# Mutating a minibinder against a bacterial acylphosphatase

A binder at this site faces a mixed chemical problem. Tryptophan rings need shelter from water, arginines need polar partners, and a glycine-rich loop offers little but backbone. One small protein has to accommodate all of them side by side.

The target is the acylphosphatase of Propionibacterium sp. oral taxon 192, possibly a single domain of it: MGEVRGVRVLVGGRVQGVGFRWSTLHRAEALGLTGWVRNLPDGHVEVLAHGEAAVIDAFVEWLREGPRWAQVRELRVYAVPHDPGLIGFTVR

The starting design is a helical minibinder of 86 residues: SKPRKNFIKKLKKLLKENGLEDALDDIVDLVFYADEEGVKSESELEKILKEFFKKKGIKVSDKTIKKLTKLSYEYYKKLKEEKKKQ

A model of the two together, with the target as the first chain:
């Protein structure tokens, strides 16, 4: 059984209103991750994700590129405790 | 861009008329997501919008869905044309 990790990611750049949240949901569901994605008032996209460590690493690298219409200029990654209360992946 | 600003203005009005103001950001995102998914028709975009409202537990009349889809698809076509010029 692989190690389970949690991350909180702040994505900056031209990242709101360009399909980021729904593309992130689609990717996270395909990878079996739990968590959520939301727009912040300051223009960032915030992602919380839990899953197998190697899968989380791949997901973070996907976030660094972002979907086609996004321009990711900043990516900050923070380790977070596992939250067993999170079920599925949602757009907030 | 002028097409994006015009779309957002019309979308805000339609959403407000139907008590759906909080869906603005999501619908804008979904138009761009539709491009990622290779959507080629108005009916495919309608399916995406219906699924969004279903996931959010928001009941929306067929009439309102058709109006949202028509507006969004007109912008989507302009977005697709801009992509080809790049």
């Amino acid at each position: 059984m692989g190690e389970v990790r949690g991350v909180r990611v702040l994505v900056g750049g031209r990242v709101q209103g360009v399909g980021f949240r729904w593309s992130t949901l689609h990717r996270a569901e395909a990878l079996g991750l739990t968590g959520w994605v939301r727009n912040l008032p300051d223009g960032h996209v915030e992602v919380l994700a839990h899953g197998e460590a190697a899968v989380i690493d791949a997901f973070v690298e996907w976030l660094r590129e972002g979907p086609r219409w996004a321009q990711v200029r900043e990516l900050r990654v923070y380790a977070v405790p596992h939250d067993p209360g999170l079920i599925g992946f949602t757009v907030r | 861009s002028k097409p994006r600003k015009n779309f957002i203005k019309k979308l805000k009005k339609l959403l407000k008329e139907n008590g759906l103001e909080d869906a603005l950001d999501d619908i804008v995102d979904l138009v761009f997501y539709a491009d990622e998914e290779g959507v080629k028709s108005e009916s495919e975009l309608e399916k995406i919008l219906k699924e969004f409202f279903k996931k959010k537990g928001i009941k929306v009349s067929d009439k309102t869905i058709k109006k949202l889809t028509k507006l969004s698809y007109e912008y989507y076509k302009k977005l697709k044309e801009e992509k080809k010029k790049q």

Structures and outcomes alike are predicted by computer, with no assay behind them. Each variant is built from the best design so far and compared with it. Target residues are always marked as such, and all others belong to the binder.

## F52→L / L79→Y

F52, in helix 3, rests against target W22, while L79, in helix 4, touches target W69. The calculation strongly disfavors this variant, and the starting design stays.

Both replacements still reach their tryptophans, but hydrogen bonds from D29 and K56 to the target backbone disappear at target R21 and V91. The altered shapes may shift the interface.

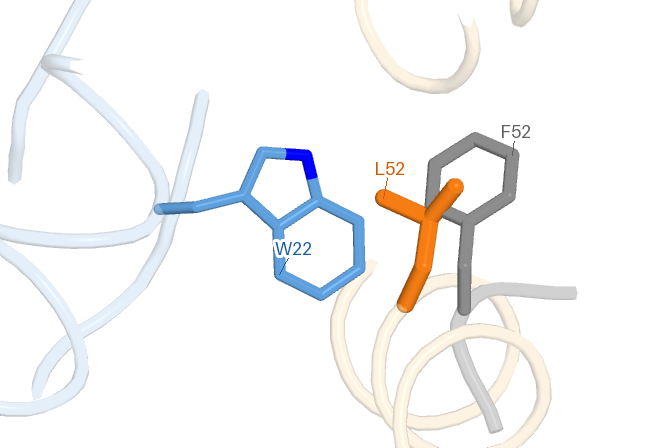
F52→L beside target W22, with the old side chain gray, the new one orange and target residues blue. Here and below, any dashes link polar atoms that lie close in one sampled model; the description keeps to bonds found in a majority of the models.

## D25→S / D26→H / F32→Y

All three positions lie in helix 2. D25 makes a backbone hydrogen bond with target R21, D26 forms a salt bridge to it, and F32 lies against target V18 and W69. This variant is favored and becomes the best design so far.

S25 keeps the backbone bond and adds another to target R21. H26 trades the salt bridge for packing and hydrogen bonding with target W22, and Y32 keeps the old ring's partners. Neutral polar groups may be cheaper to bury here than carboxylates, though no single mutation can take the credit.

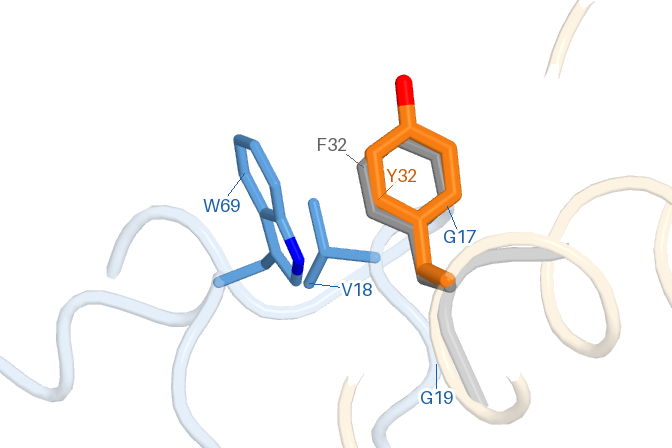
F32→Y with target G17, V18, G19 and W69.

## D29→E / L30→F / K56→N

D29 hydrogen-bonds to the backbone of target G17, V18 and G19 and pairs with target R21. L30 touches target W22, and K56 bonds to the backbone of target V91. The combination is heavily disfavored.

E29 keeps the salt bridge but bonds to target R21 and N39 in place of the loop, suggesting that glutamate is too long for aspartate's seat. F30 still meets target W22, while N56 has no stable contact.

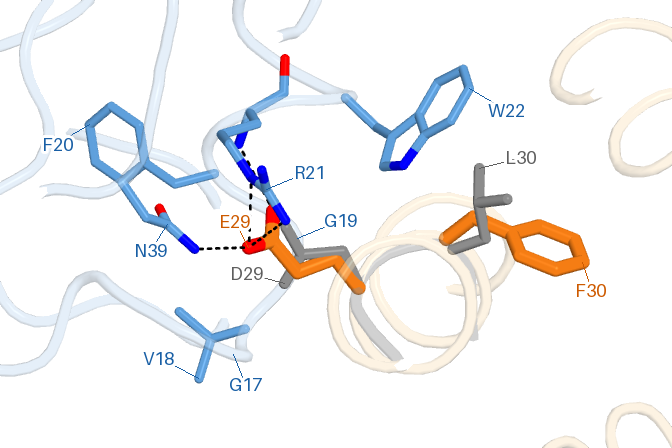
D29→E / L30→F near target G17 through W22 and N39.

## Y32→M / K55→E

Y32 covers target V18 and W69. K55, in helix 3, lies along target W22 and L25 and forms a salt bridge with target E29. The calculation disfavors the pair by a wide margin.

M32 retains both partners, but E55 only grazes target W22. Reversing the charge removes the salt bridge and probably invites repulsion from target E29.

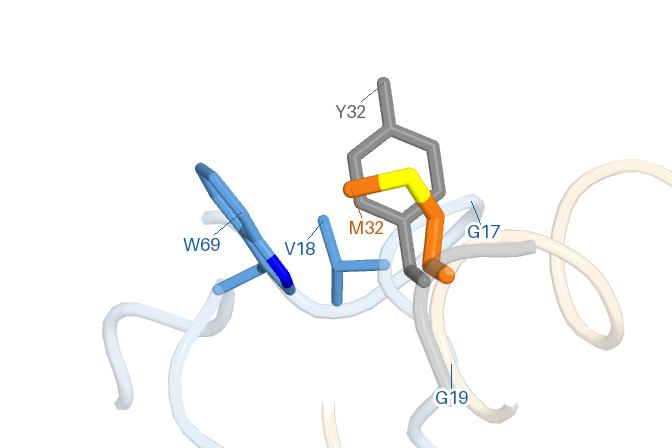
Y32→M with target G17, V18, G19 and W69.

## L30→F / Y33→K / K55→E

L30 and K55 both touch target W22. So does Y33, which also packs against target S23 and H26 and hydrogen-bonds to the latter. This variant is strongly disfavored.

The model cannot place the binder reliably, so new contacts are unknown. Changing three neighbors of one tryptophan, including the charge reversal, plausibly dismantles its surroundings.

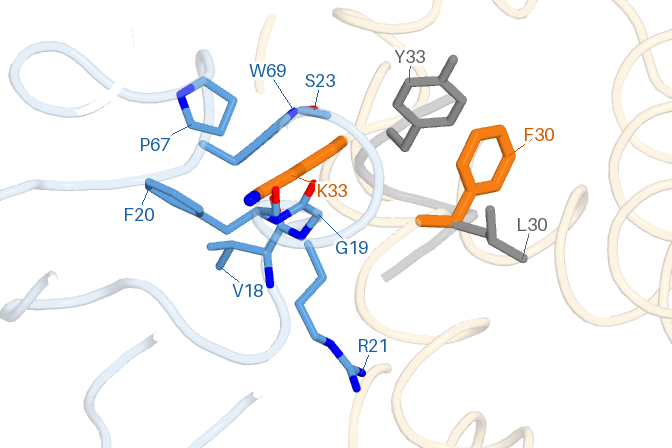
Y33→K / L30→F laid onto the earlier design's pose, near target V18 through R21, S23, P67 and W69.

## H26→N / K83→V

H26 packs against and hydrogen-bonds to target W22. K83, near the binder's end, touches target W69 and sits close to the like charge of target R68. The calculation disfavors the result.

N26 preserves both interactions, and V83 contacts target R68 and W69 without the repulsion. These contacts do not explain the decline.

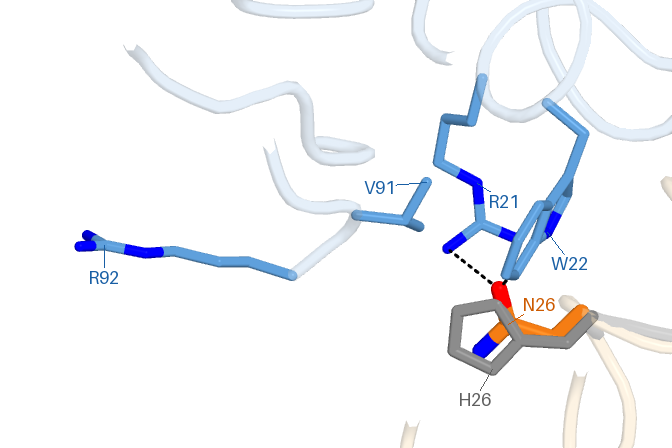
H26→N with target R21, W22, V91 and R92.

## S25→F / Y32→L / D35→M

S25 bonds to target R21, and Y32 covers target V18 and W69. D35, also in helix 2, forms a salt bridge with target R68 and a hydrogen bond with target W69. Together the mutations are sharply disfavored.

No dependable binding geometry emerges. Hydrocarbon and thioether side chains cannot reproduce those polar links, which may account for the loss.

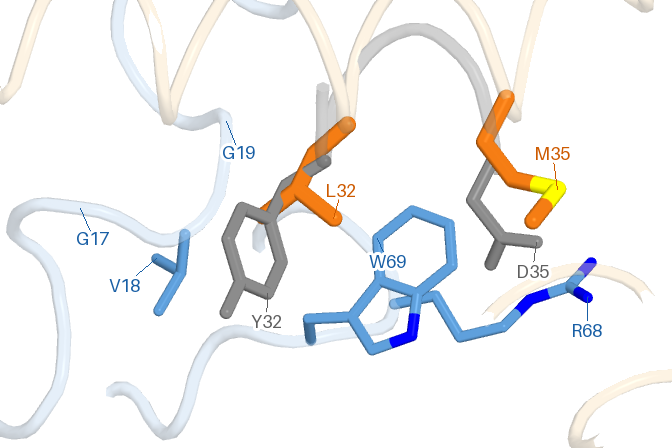
Y32→L / D35→M near target G17, V18, G19, R68 and W69.

## L30→I / K55→R

L30 contacts target W22, while K55 spans target W22, L25 and E29. The calculation favors this pair, and both mutations are carried forward.

Each replacement keeps its predecessor's partners. Nearby, H26 now bonds to target R21 rather than W22 and packs against target R21 and V91. Arginine's flat, charged tip may suit a tryptophan beside a glutamate, but isoleucine could contribute just as much.

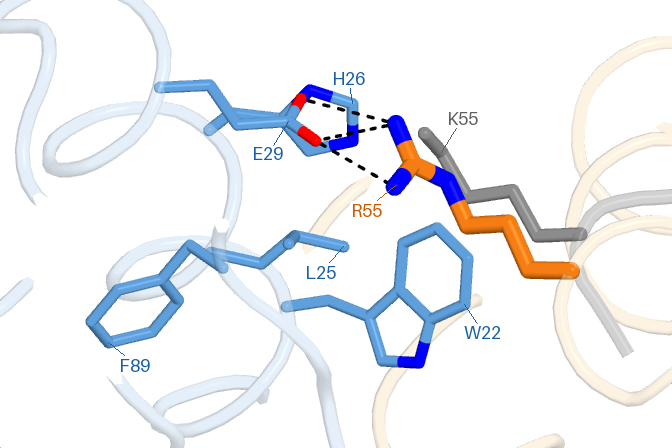
K55→R with target W22, L25, H26, E29 and F89.

## H26→N / Y33→F / K56→I

Binder H26 engages target R21 and V91, Y33 hydrogen-bonds to target H26, and K56 bonds to the backbone of target V91. The variant is disfavored.

F33 preserves the ring's packing but lacks the hydroxyl for that bond. N26 turns to target W22, and I56 makes no lasting contact. A new bond from E37 to target H26 apparently does not compensate.

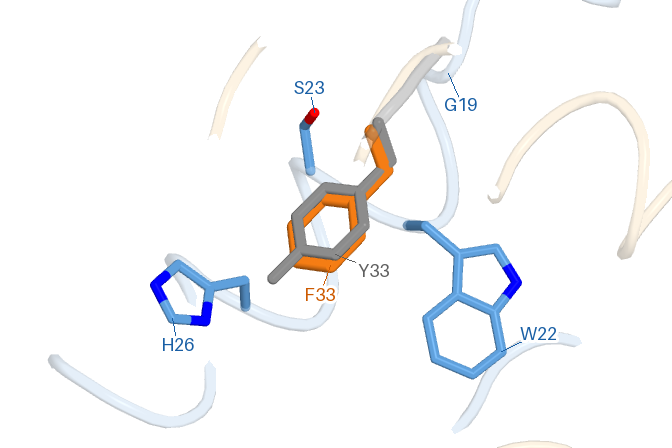
Y33→F with target G19, W22, S23 and H26.

## Y33→L / S43→K / K56→I

Y33 lies across target W22, S23 and H26, K56 holds target V91, and S43, in helix 3, has no steady partner. Here the calculation is strongly unfavorable.

L33 loses target S23 and the hydrogen bond to target H26. Neither K43 nor I56 settles on the target. The steeper decline than with F33 hints that the ring matters, although the accompanying mutations differ.

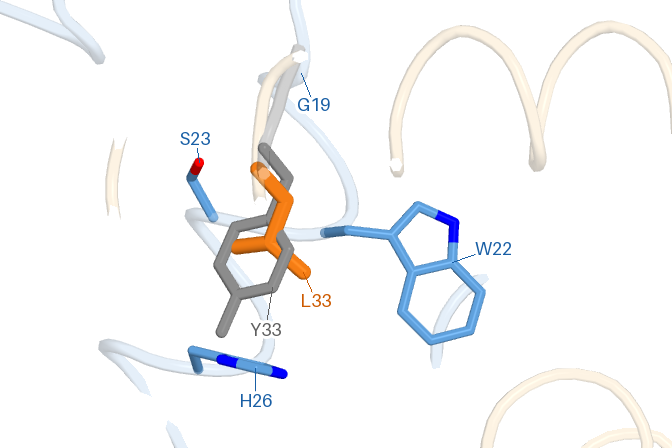
Y33→L with target G19, W22, S23 and H26.

## R4→Y / R55→A / Q86→E

R4, in helix 1, bonds to the backbone of target G17. R55 spans target W22, L25 and E29, and the terminal Q86 has no regular contact. This set is heavily disfavored.

None of the replacements holds the target steadily. Alanine offers neither reach nor charge, so losing R55 is a likely cause, alongside the missing bond from R4.

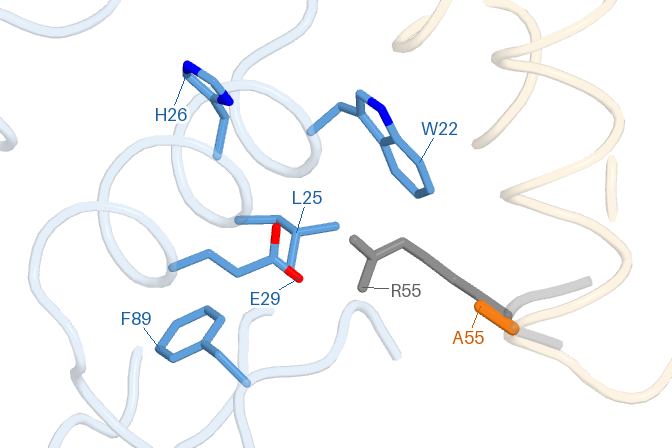
R55→A with target W22, L25, H26, E29 and F89.

## I30→V / L79→N

I30 rests on target W22 and L79 on target W69. The calculation disfavors these mutations.

Both contacts persist. Valine is smaller and asparagine more polar, so each may shield its tryptophan less well.

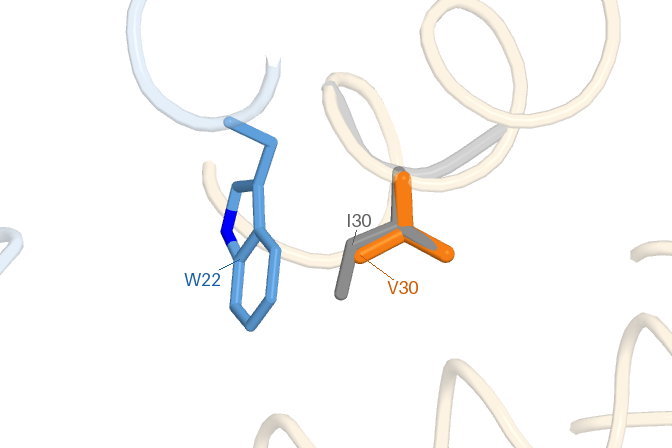
I30→V beside target W22.

## S25→K / D29→S / L79→I

S25 and D29 both engage target R21, D29 also grips the glycine-rich loop, and L79 touches target W69. The variant is disfavored by a large margin.

Its position on the target is uncertain. Removing a carboxylate and adding a lysine beside target R21 plausibly turns attraction into repulsion.

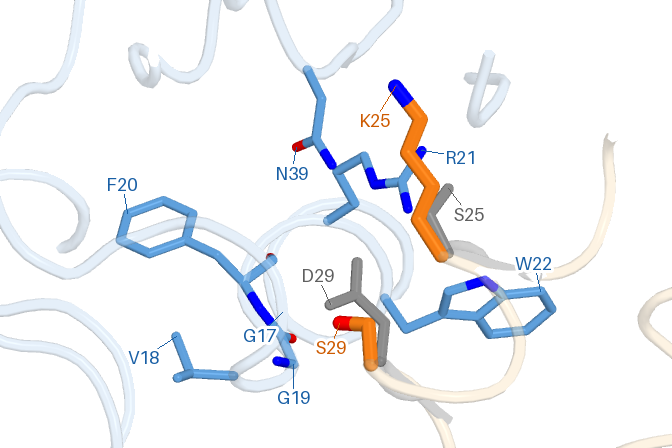
D29→S / S25→K laid onto the earlier design's pose, near target G17 through W22 and N39.

## I30→W / D35→E

I30 meets target W22, while D35 links target R68 and W69. The calculation strongly disfavors the pair.

E35 keeps target W69 but loses the salt bridge to target R68. W30 still touches target W22 and may be too bulky, consistent with both variants containing F30.

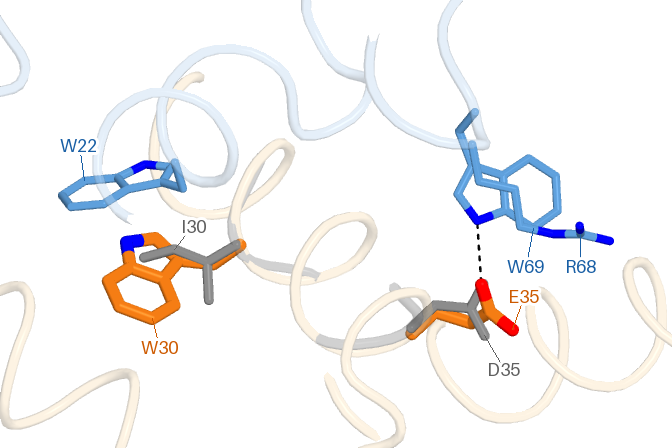
I30→W / D35→E with target W22, R68 and W69.

## V28→A / Y32→S / L79→I

V28, in helix 2, sits against target G17. Y32 covers target V18 and W69, and L79 also touches that tryptophan. These mutations are markedly disfavored.

The prediction finds no trustworthy arrangement. Shrinking positions 28 and 32 probably strips away too much packing surface.

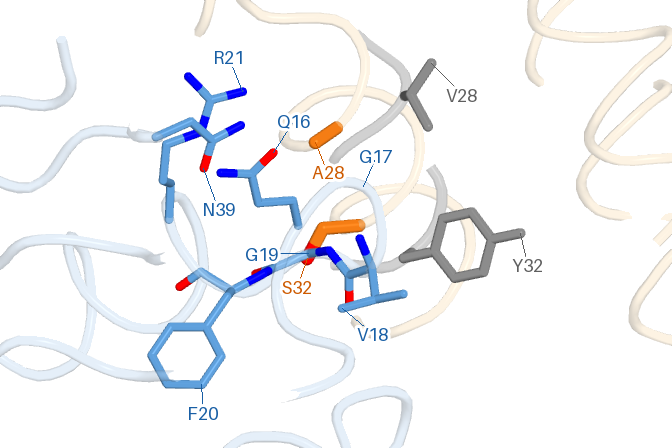
Y32→S / V28→A laid onto the earlier design's pose, near target Q16 through R21 and N39.

## S25→T / V28→F / Y32→F

S25 bonds to target R21, V28 touches target G17, and Y32 lies against target V18 and W69. This variant is disfavored by the calculation.

All three replacements keep those partners, but R4 loses its bond to target G17. The larger F28 may crowd it out, though the mutations cannot be separated.

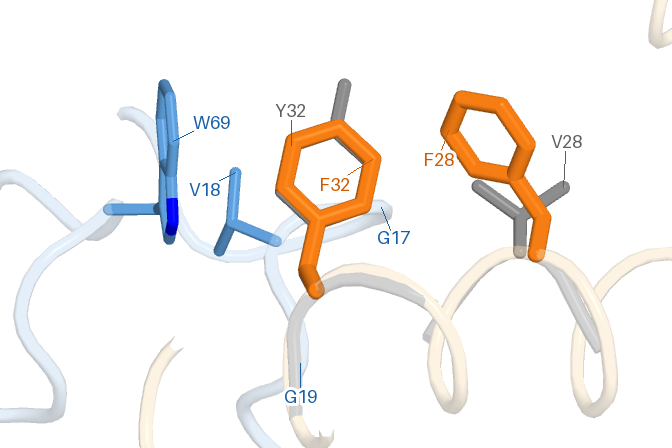
Y32→F / V28→F near target G17, V18, G19 and W69.

## What the target wants

The best design overall carries D25→S / D26→H / L30→I / F32→Y / K55→R. It is favored over the start, and its interface is predicted with confidence.

Its sequence is: SKPRKNFIKKLKKLLKENGLEDALSHIVDIVYYADEEGVKSESELEKILKEFFKRKGIKVSDKTIKKLTKLSYEYYKKLKEEKKKQ

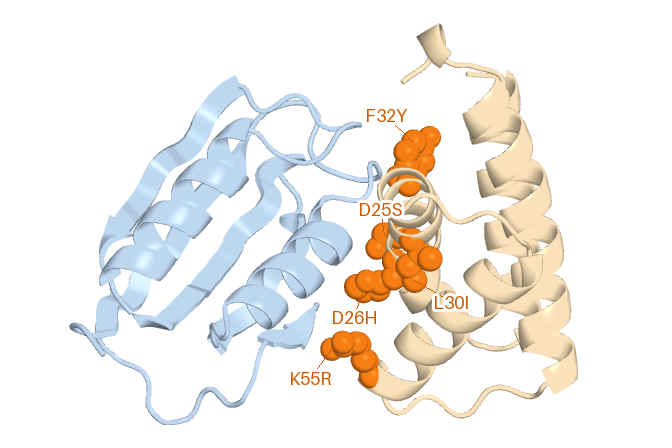
The whole complex, with the target pale blue, the binder pale orange and side chains that differ from the start as orange spheres.

Because mutations always come in groups, preferences at single positions remain inferences. Helix 2 carries most of the modelled interface. The predictions favor short carboxylates at 29, for the target's glycine-rich loop and R21, and at 35, for target R68 and W69. They also favor neutral polar S25 and H26 beside target R21, and compact V28 against target G17.

Around target W22, they favor a medium aliphatic residue at 30, tyrosine at 33, phenylalanine at 52 and a long positive side chain at 55 that reaches target E29. Target W69 is best served by an aromatic ring at 32 and leucine at 79. R4 and K56 supply hydrogen bonds to the target backbone at the edges.

The changes to avoid, according to these predictions, are lengthening either aspartate, placing a bulky ring at 30, removing the rings at 32 or 33, shortening K56, and removing or reversing the charge at 55.